The site on ribosomal protein uL23 from onion yellows phytoplasma posed a problem of mixed chemistry. Aromatic and aliphatic side chains lay beside the end of a helix and a strand carrying both lysine and glutamate, so a binder had to cover nonpolar surface without leaving the neighbouring polar groups unpaired. The binder was a nanobody, numbered here sequentially along its chain, as is the target.

Target sequence: MNKYYDLVKAPIITELTNKLIERQNKYTFKVAKTANKVEIKKALESIFQVKVLSVNTRNVLPQFKRKGKFEGYTSGYKKAICKVAPGQKIEILANE

Starting nanobody: EVQLVESGGGLVQAGGSLRLSCVASGIDSLAPSMAWYRQPPGNERDWVATIFRNIKAYADSVKGRFTVSRDNAKNTLYLQMNSLEPEDTATYYCWDNLRKIWGQGTLVTVSS

Backbone model:
């Protein structure tokens, strides 16, 4: 169980990802770079008690960033786009 | 020993509201993933809602009417139920997804 909590890092919230939710019931997450599609499916199903029909992943490479006086590269991550079964929803934009 | 105790159930008219509470004892903090299930009379236990950290998931039948929330300082999980329908009649159970334990349940009856 604890390994699944570490595998799913954070939701990715953009205008495009919101459209994926509305149109296709697909949810986008940052996941551990080492996670494969099967592990991601199992993690989401275990954490949320939803059924995941498909997972597509994409590696996001480290990017150079400048924030005020700080410079460096972001850690890369893996992006997962996960289709959830009809009749189930994940609420991503909660303010709690 | 760890226990989950639900409360807040009762008889309510259709269209009404109830707030269920689930108090966890014997632990320092709620699990990162906590859920509500319900068991209608004579039926299997059905998933209702999950909260994982600040992310919530719902069965489509309750989305927009029910809200799951938590108060970590009180080790308490909540389910706010609005616009109740007779089909929501069930015993509601709290589920600790880390420890795999159920609460005792609280009965909600929605009359027409």
């Amino acid at each position: 169980m604890n390994k699944y909590y570490d595998l799913v890092k954070a939701p990715i919230i953009t205008e495009l990802t919101n459209k994926l939710i509305e149109r296709q019931n697909k949810y986008t997450f940052k996941v551990a770079k080492t996670a494969n599609k099967v592990e991601i499916k199992k993690a989401l199903e275990s954490i949320f008690q939803v059924k995941v029909l498909s997972v597509n992943t994409r590696n996001v490479l480290p990017q150079f960033k400048r924030k005020g006086k700080f410079e460096g590269y972001t850690s890369g991550y893996k992006k997962a786009i996960c289709k959830v079964a009809p009749g189930q929803k994940i609420e991503i934009l909660a303010n709690e | 020993e760890v226990q989950l105790v639900e409360s807040g159930g009762g008889l309510v008219q259709a269209g009404g509201s109830l707030r269920l509470s689930c108090v966890a004892s014997g632990i320092d903090s709620l699990a990162p993933s906590m859920a509500w299930y319900r068991q209608p009379p004579g039926n299997e236990r059905d998933w209702v809602a999950t909260i994982f950290r600040n992310i919530k998931a719902y069965a489509d039948s309750v989305k927009g009417r029910f809200t799951v929330s938590r108060d970590n300082a009180k080790n308490t999980l909540y389910l706010q139920m609005n616009s109740l329908e007779p089909e929501d009649t069930a015993t509601y159970y709290c589920w600790d997804n880390l420890r795999k334990i159920w609460g005792q349940g609280t009965l909600v009856t929605v009359s027409s």

All structures were computed, and every change in binding described here is a prediction rather than a measurement.

In the starting model, nanobody CDR2 ran along target K89 and E91, pairing backbone to backbone, while its T50, F52, I55 and A57 gathered around target F48. CDR1 lay on target Y5, N97 of CDR3 reached the backbone of target S46, and framework W47 rested on target Q49, V50 and Q88. Each step made replacements in the nanobody and was compared with the parent sequence, the best design up to that point.

The first step, Y58→R in CDR2, left predicted binding essentially unchanged. The tyrosine had packed against target E91 and shared a backbone hydrogen bond with target K89. Arginine formed a salt bridge with E91, and its backbone bond moved to that residue too. Elsewhere, nanobody S33 lost its bond to the backbone of target I47. The new charge pair may simply have been offset by such losses, or by the cost of shedding water, and the tyrosine stayed.

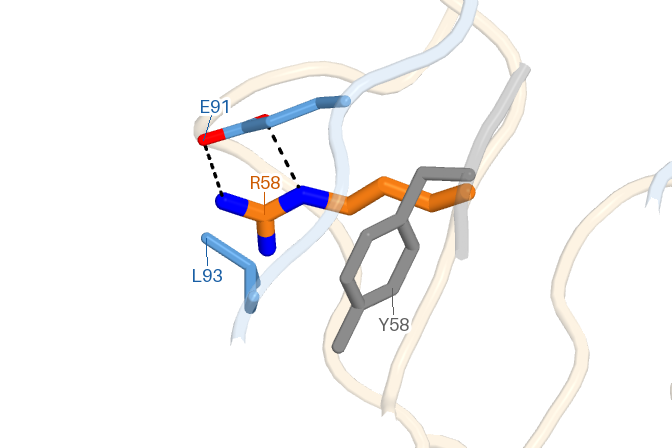
Y58→R near target E91 and L93, with the old binder laid onto the new pose; in the close-ups the old side chain is gray, the new one orange and target residues blue. The close-ups each come from a single predicted structure, whose polar contacts are dashed; a bond that most other predictions lack is treated as absent in the text.

Next, S33→R, T50→A and L98→I together were predicted to impair binding severely. In the parent sequence, S33 had bonded to the backbone of target I47, T50 to the backbone of target F48 and to Q49, and L98 had packed on target M1. The variant could not be placed reliably on the target. Crowding by arginine or loss of the threonine hydroxyl could each have been responsible, and all three replacements were dropped.

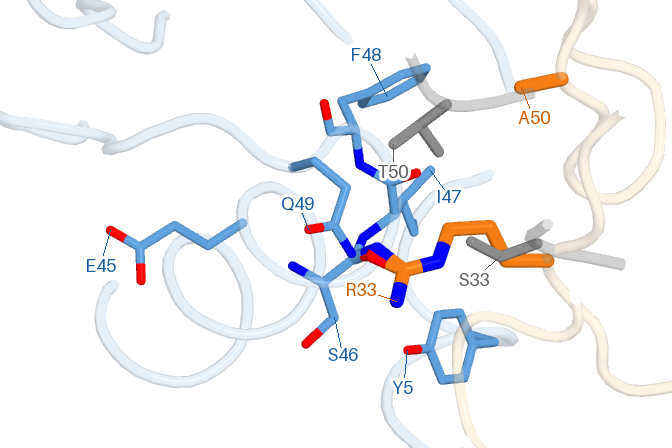
S33→R and T50→A, with target Y5 and the stretch from E45 to Q49.

The combination of S29→F in CDR1 with F52→W and K56→L in CDR2 came out ahead in the prediction. Position 29 made no lasting contact with either side chain. Tryptophan kept the phenylalanine's contacts with target Y5, I47 and F48 and extended to V8. Leucine gave up the lysine's salt bridge to target E96, kept the backbone bond to E91, and packed against E91 and L93. Broader nonpolar cover was a plausible reason, although this step alone could not divide the credit. All three entered the parent sequence.

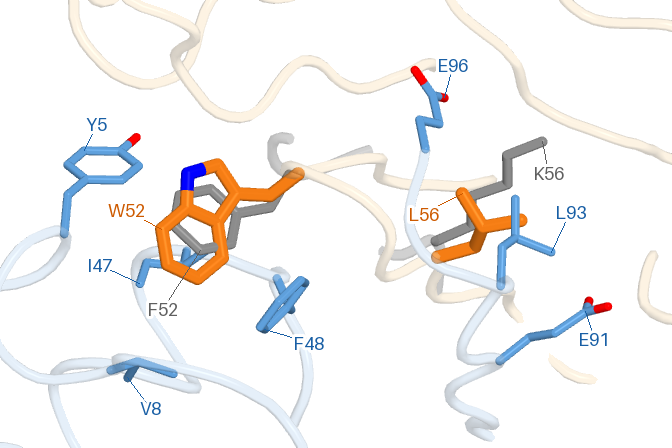
F52→W and K56→L, with target Y5, V8, I47, F48, E91, L93 and E96.

For T50→I alone, the predicted effect was strongly negative. Threonine had both packed on target F48 and hydrogen-bonded to its backbone and to Q49, whereas the isoleucine variant had no dependable binding mode. Isoleucine is larger and lacks a hydroxyl, so it probably crowded the site while leaving those polar groups without a partner. Threonine was retained.

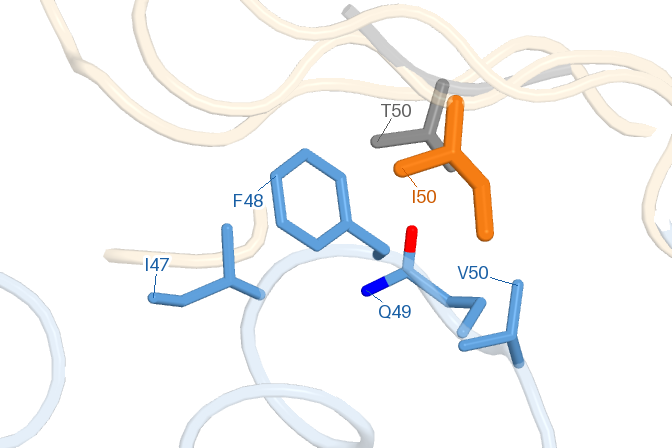
T50→I laid onto the earlier design's pose, beside target I47, F48, Q49 and V50.

The reversion L56→K was predicted to destabilize the complex. The backbone bond to target E91 survived, but the side-chain packing on E91 and L93 disappeared, as did a backbone bond between nanobody N54 and target L93. Lysine did not recover its salt bridge to target E96. This isolated leucine as a contributor to the earlier gain, perhaps because it held this end of CDR2 against the target, and it was kept.

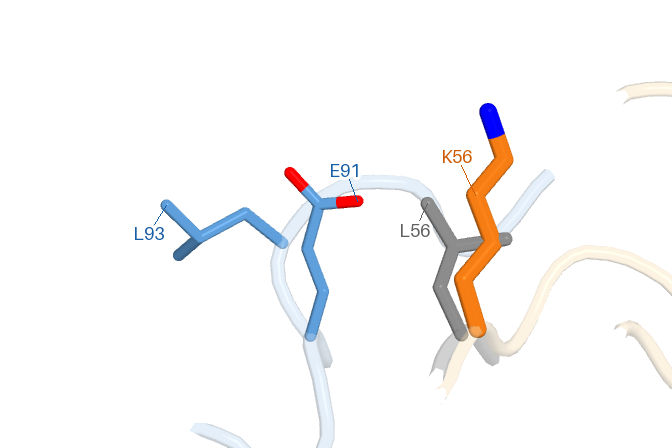
L56→K beside target E91 and L93.

A59→V, also in CDR2, was predicted to improve binding greatly. Alanine and valine alike only grazed target G87. Nearby, nanobody Y58 gained packing on target K89 while framework K63 lost it, and these small shifts did not explain so large an effect. A β-branched residue favours extended backbone and might have steadied the strand, but that remained a conjecture. Valine joined the parent sequence.

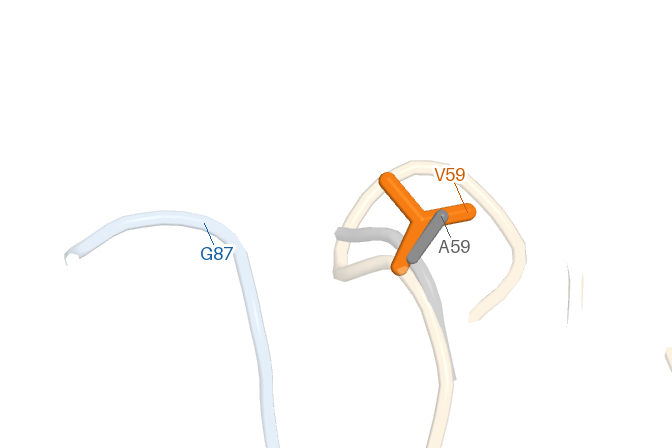
A59→V beside target G87.

With the reversion W52→F, predicted binding was about the same. The smaller ring still covered target Y5, I47 and F48 but no longer reached V8. Nanobody S33 lost its bonds to Y5, while R53 gained bonds to the backbone of target Y5 and V8. Either aromatic residue apparently served, which suggested that tryptophan had added little to the earlier gain. It remained in the parent sequence.

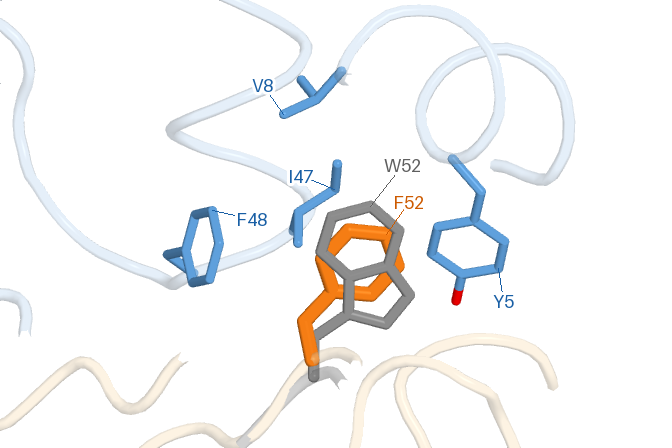
W52→F among target Y5, V8, I47 and F48.

A31→M in CDR1 made no appreciable difference to the prediction. Alanine had lain at the fringe of target Y5, and methionine found no consistent contact at all. Extra nonpolar bulk seemed to offer nothing where it met no surface, and alanine stayed.

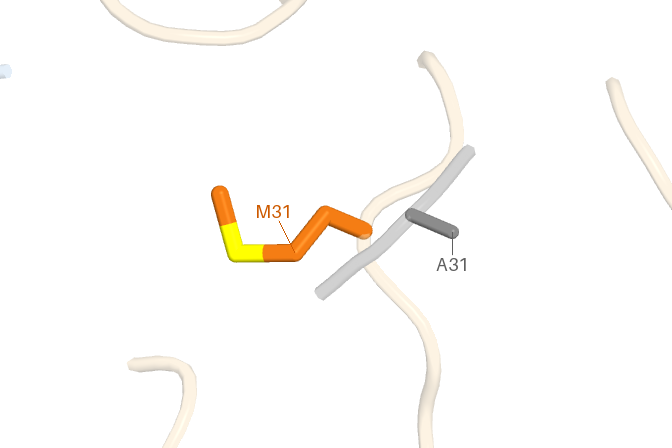
A31→M, with no target residue close enough to be drawn.

A step combining T50→I with N97→L and L98→V in CDR3 came out far behind in the prediction. It removed the hydroxyl of T50 and the amide of N97, which had bonded to target Y5, Q49 and the backbone of S46; L98 had only brushed target N2 and Y5. No trustworthy model of the complex emerged. Because T50→I had been so damaging alone, the result said little about the CDR3 replacements, and none was kept.

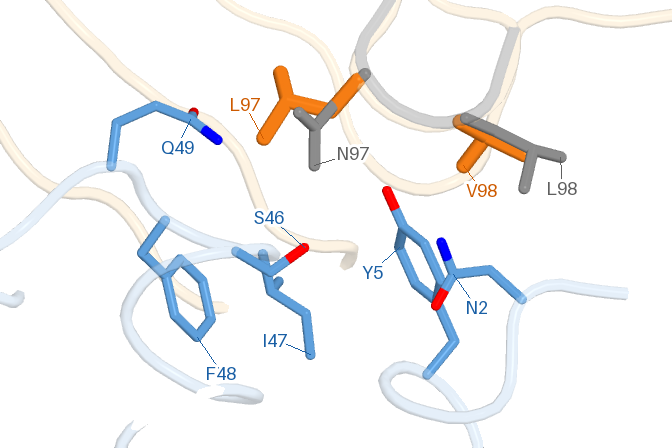
N97→L and L98→V laid onto the earlier design's pose, with target N2, Y5 and S46 to Q49.

The predicted effect of L98→R was neutral. Leucine had skimmed target N2 and Y5, and arginine skimmed only Y5. That a charged residue could stand in for a hydrophobic one suggested a largely exposed position. The parent sequence kept leucine.

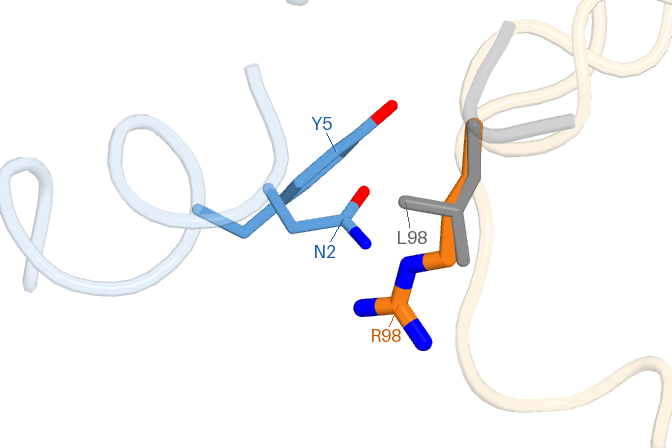
L98→R near target N2 and Y5.

L56→K was tried again, now with V59 present, and predicted binding was reduced. Packing on target L93 was lost together with the backbone bond from nanobody N54 to L93, and nanobody I55 came away from target I92. A salt bridge regained between framework D60 and target K89 evidently did not compensate. The preference for leucine thus held in both backgrounds, and it stayed.

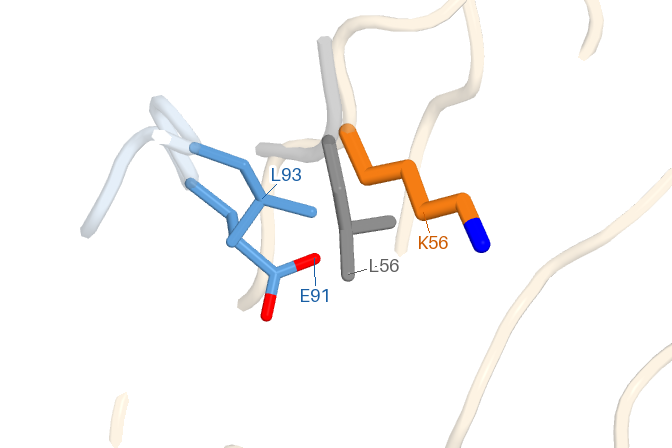
L56→K in the V59 background, beside target E91 and L93.

Together, T50→V, Y58→E and N97→R were predicted to destabilize the complex greatly. The model gave no credible placement, so only the old contacts could guide interpretation. Valine has the shape of threonine but cannot make its bonds to target F48 and Q49. Glutamate put a negative charge near target E91, and arginine was much longer than the asparagine that had reached target S46. Any of these might have sufficed, and the set was discarded.

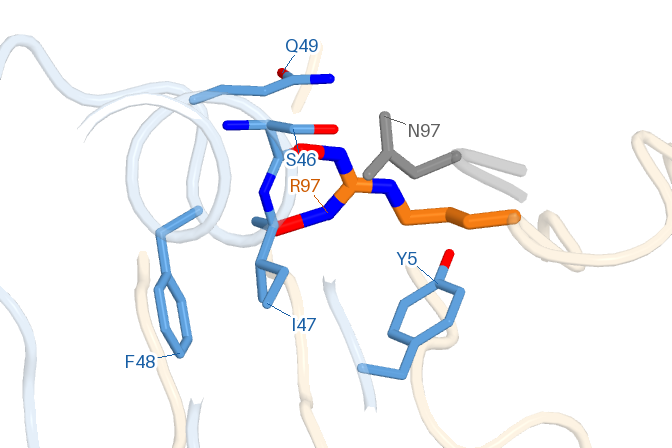
N97→R with target Y5, S46, I47, F48 and Q49.

S33→P in CDR1 was predicted to impair binding markedly. Serine had hydrogen-bonded to target Y5 and to the backbone of I47. Proline still packed on both residues but, having neither a hydroxyl nor a backbone NH, bonded to neither. Nanobody T50 and N97 also lost their bonds to target Q49, which suggested that the disturbance had spread through the polar network around the helix end. Serine was kept.

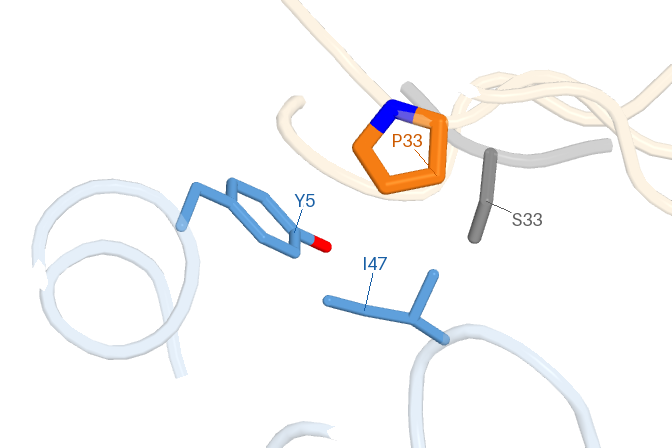
S33→P against target Y5 and I47.

Predicted binding fell sharply with N97→Q. Asparagine had linked target Y5, Q49 and the backbone of S46, and with glutamine the nanobody found no convincing position. The amide was conserved and merely carried one methylene further out, so the site probably demanded the right reach as well as the right chemistry. Asparagine remained.

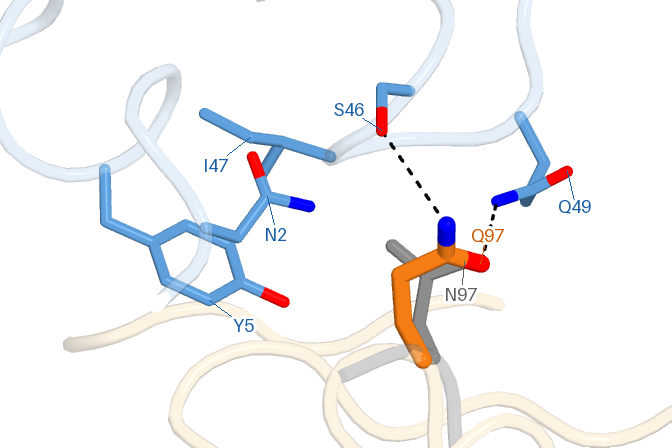
N97→Q with target N2, Y5, S46, I47 and Q49.

The replacement S33→D had a large negative predicted effect. The serine's contacts with target Y5 and I47 had no counterpart to inspect, because the variant's pose was too uncertain. Aspartate would bring a charge close to nonpolar side chains and, like proline, could not donate a hydrogen bond to a backbone carbonyl. Both results pointed to a need for a small neutral donor, and serine stayed.

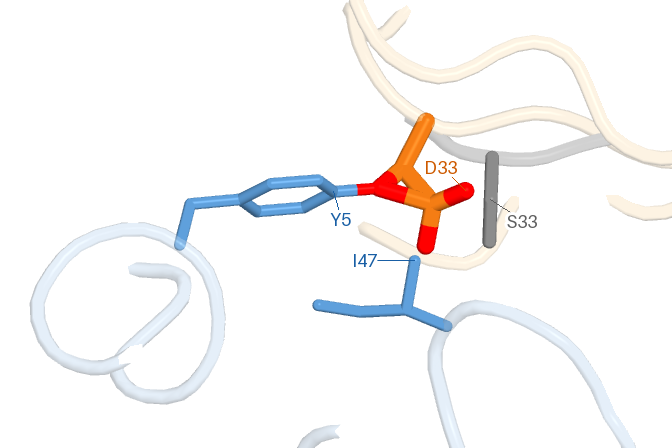
S33→D beside target Y5 and I47.

A57→L in CDR2 came out well behind in the prediction, by a large margin. Alanine had packed directly on target F48, in the stretch where the two backbones paired, and the leucine variant yielded no reliable complex. The surroundings were largely nonpolar, but there was probably room for little more than a methyl group. Alanine was retained.

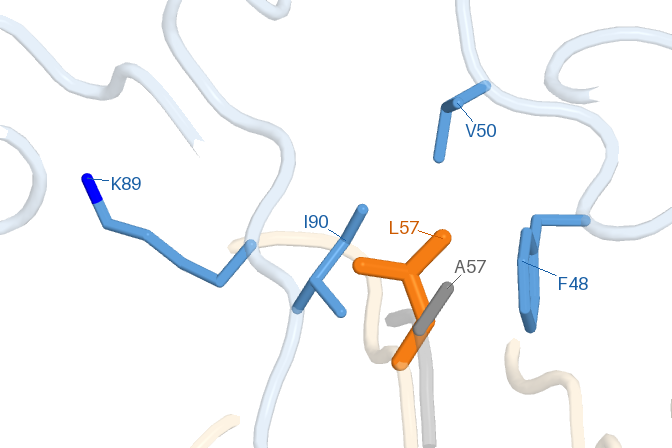
A57→L laid onto the earlier design's pose, with target F48, V50, K89 and I90.

After L98→P, predicted binding was effectively unchanged. Proline packed on target Y5, which leucine had hardly reached. Nanobody P32 also gained contact with that ring, while S33 lost its bonds to it. The contacts around Y5 appeared interchangeable, and position 98 again looked tolerant. The replacement was not carried forward.

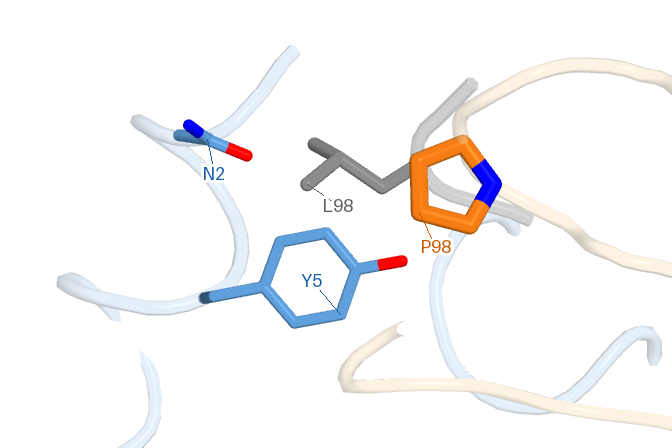
L98→P near target N2 and Y5.

Y58→H was predicted to stabilize the complex. Histidine preserved the tyrosine's backbone bond and packing with target K89, and added packing and a hydrogen bond with E91. Nanobody N54 also gained a bond to target N95, although S33 lost its bonds to Y5. Arginine had engaged E91 without benefit in an earlier background, so the advantage may have lain in a compact polar ring that reached E91 while staying paired with K89. Histidine entered the parent sequence.

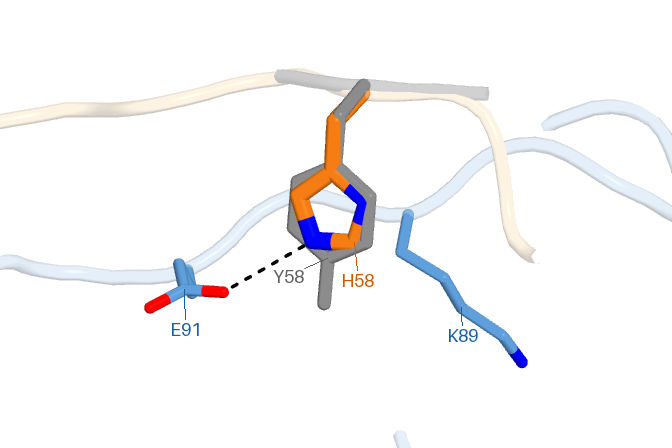
Y58→H with target K89 and E91.

For L56→N, the predicted effect was negative. Asparagine kept the backbone bond to target E91 and still touched L93, but no longer packed on E91. Taken with the lysine results, this suggested that a nonpolar side chain covered L93 and the aliphatic part of E91 better than a polar one. Leucine was kept.

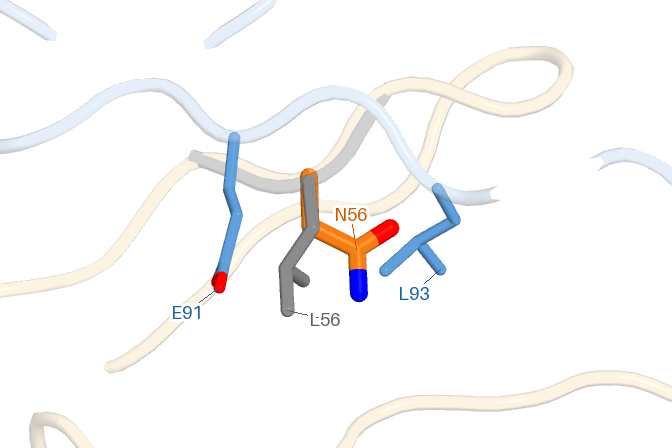
L56→N beside target E91 and L93.

The best design overall carried S29→F, F52→W, K56→L, Y58→H and A59→V. It was predicted to bind far better than the starting nanobody, and its interface was modelled with confidence.

Final nanobody: EVQLVESGGGLVQAGGSLRLSCVASGIDFLAPSMAWYRQPPGNERDWVATIWRNILAHVDSVKGRFTVSRDNAKNTLYLQMNSLEPEDTATYYCWDNLRKIWGQGTLVTVSS

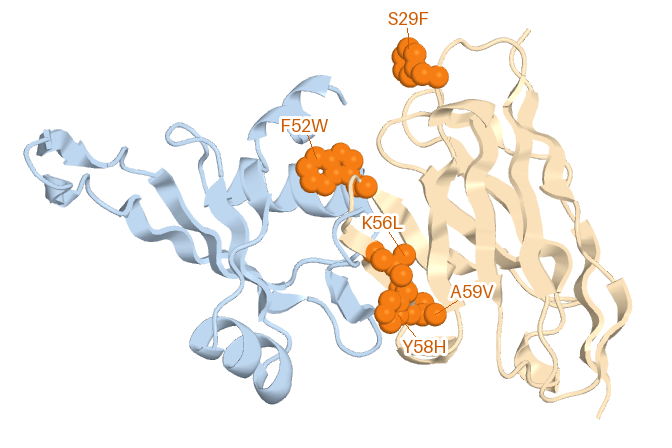
The whole final complex, with the target pale blue, the binder pale orange and the side chains that differ from the start as orange spheres.

For this target, the predictions favoured a close polar fit around the helix end, from target S46 to Q49, supplied by nanobody S33, T50 and N97. Around target F48 they favoured an aromatic ring at nanobody position 52, either phenylalanine or tryptophan, and a small alanine at 57. Along target K89 to L93 they favoured backbone pairing with CDR2, a nonpolar leucine at 56 and a histidine at 58 able to bond to target E91. Valine at 59 was strongly preferred to alanine, for reasons the contacts did not reveal. Nanobody positions 31 and 98 tolerated the replacements tried, and F29 was never tested alone. The changes to avoid, by the same predictions, were proline or aspartate at 33, isoleucine at 50, a longer amide at 97, added bulk at 57, and a charged or polar side chain at 56.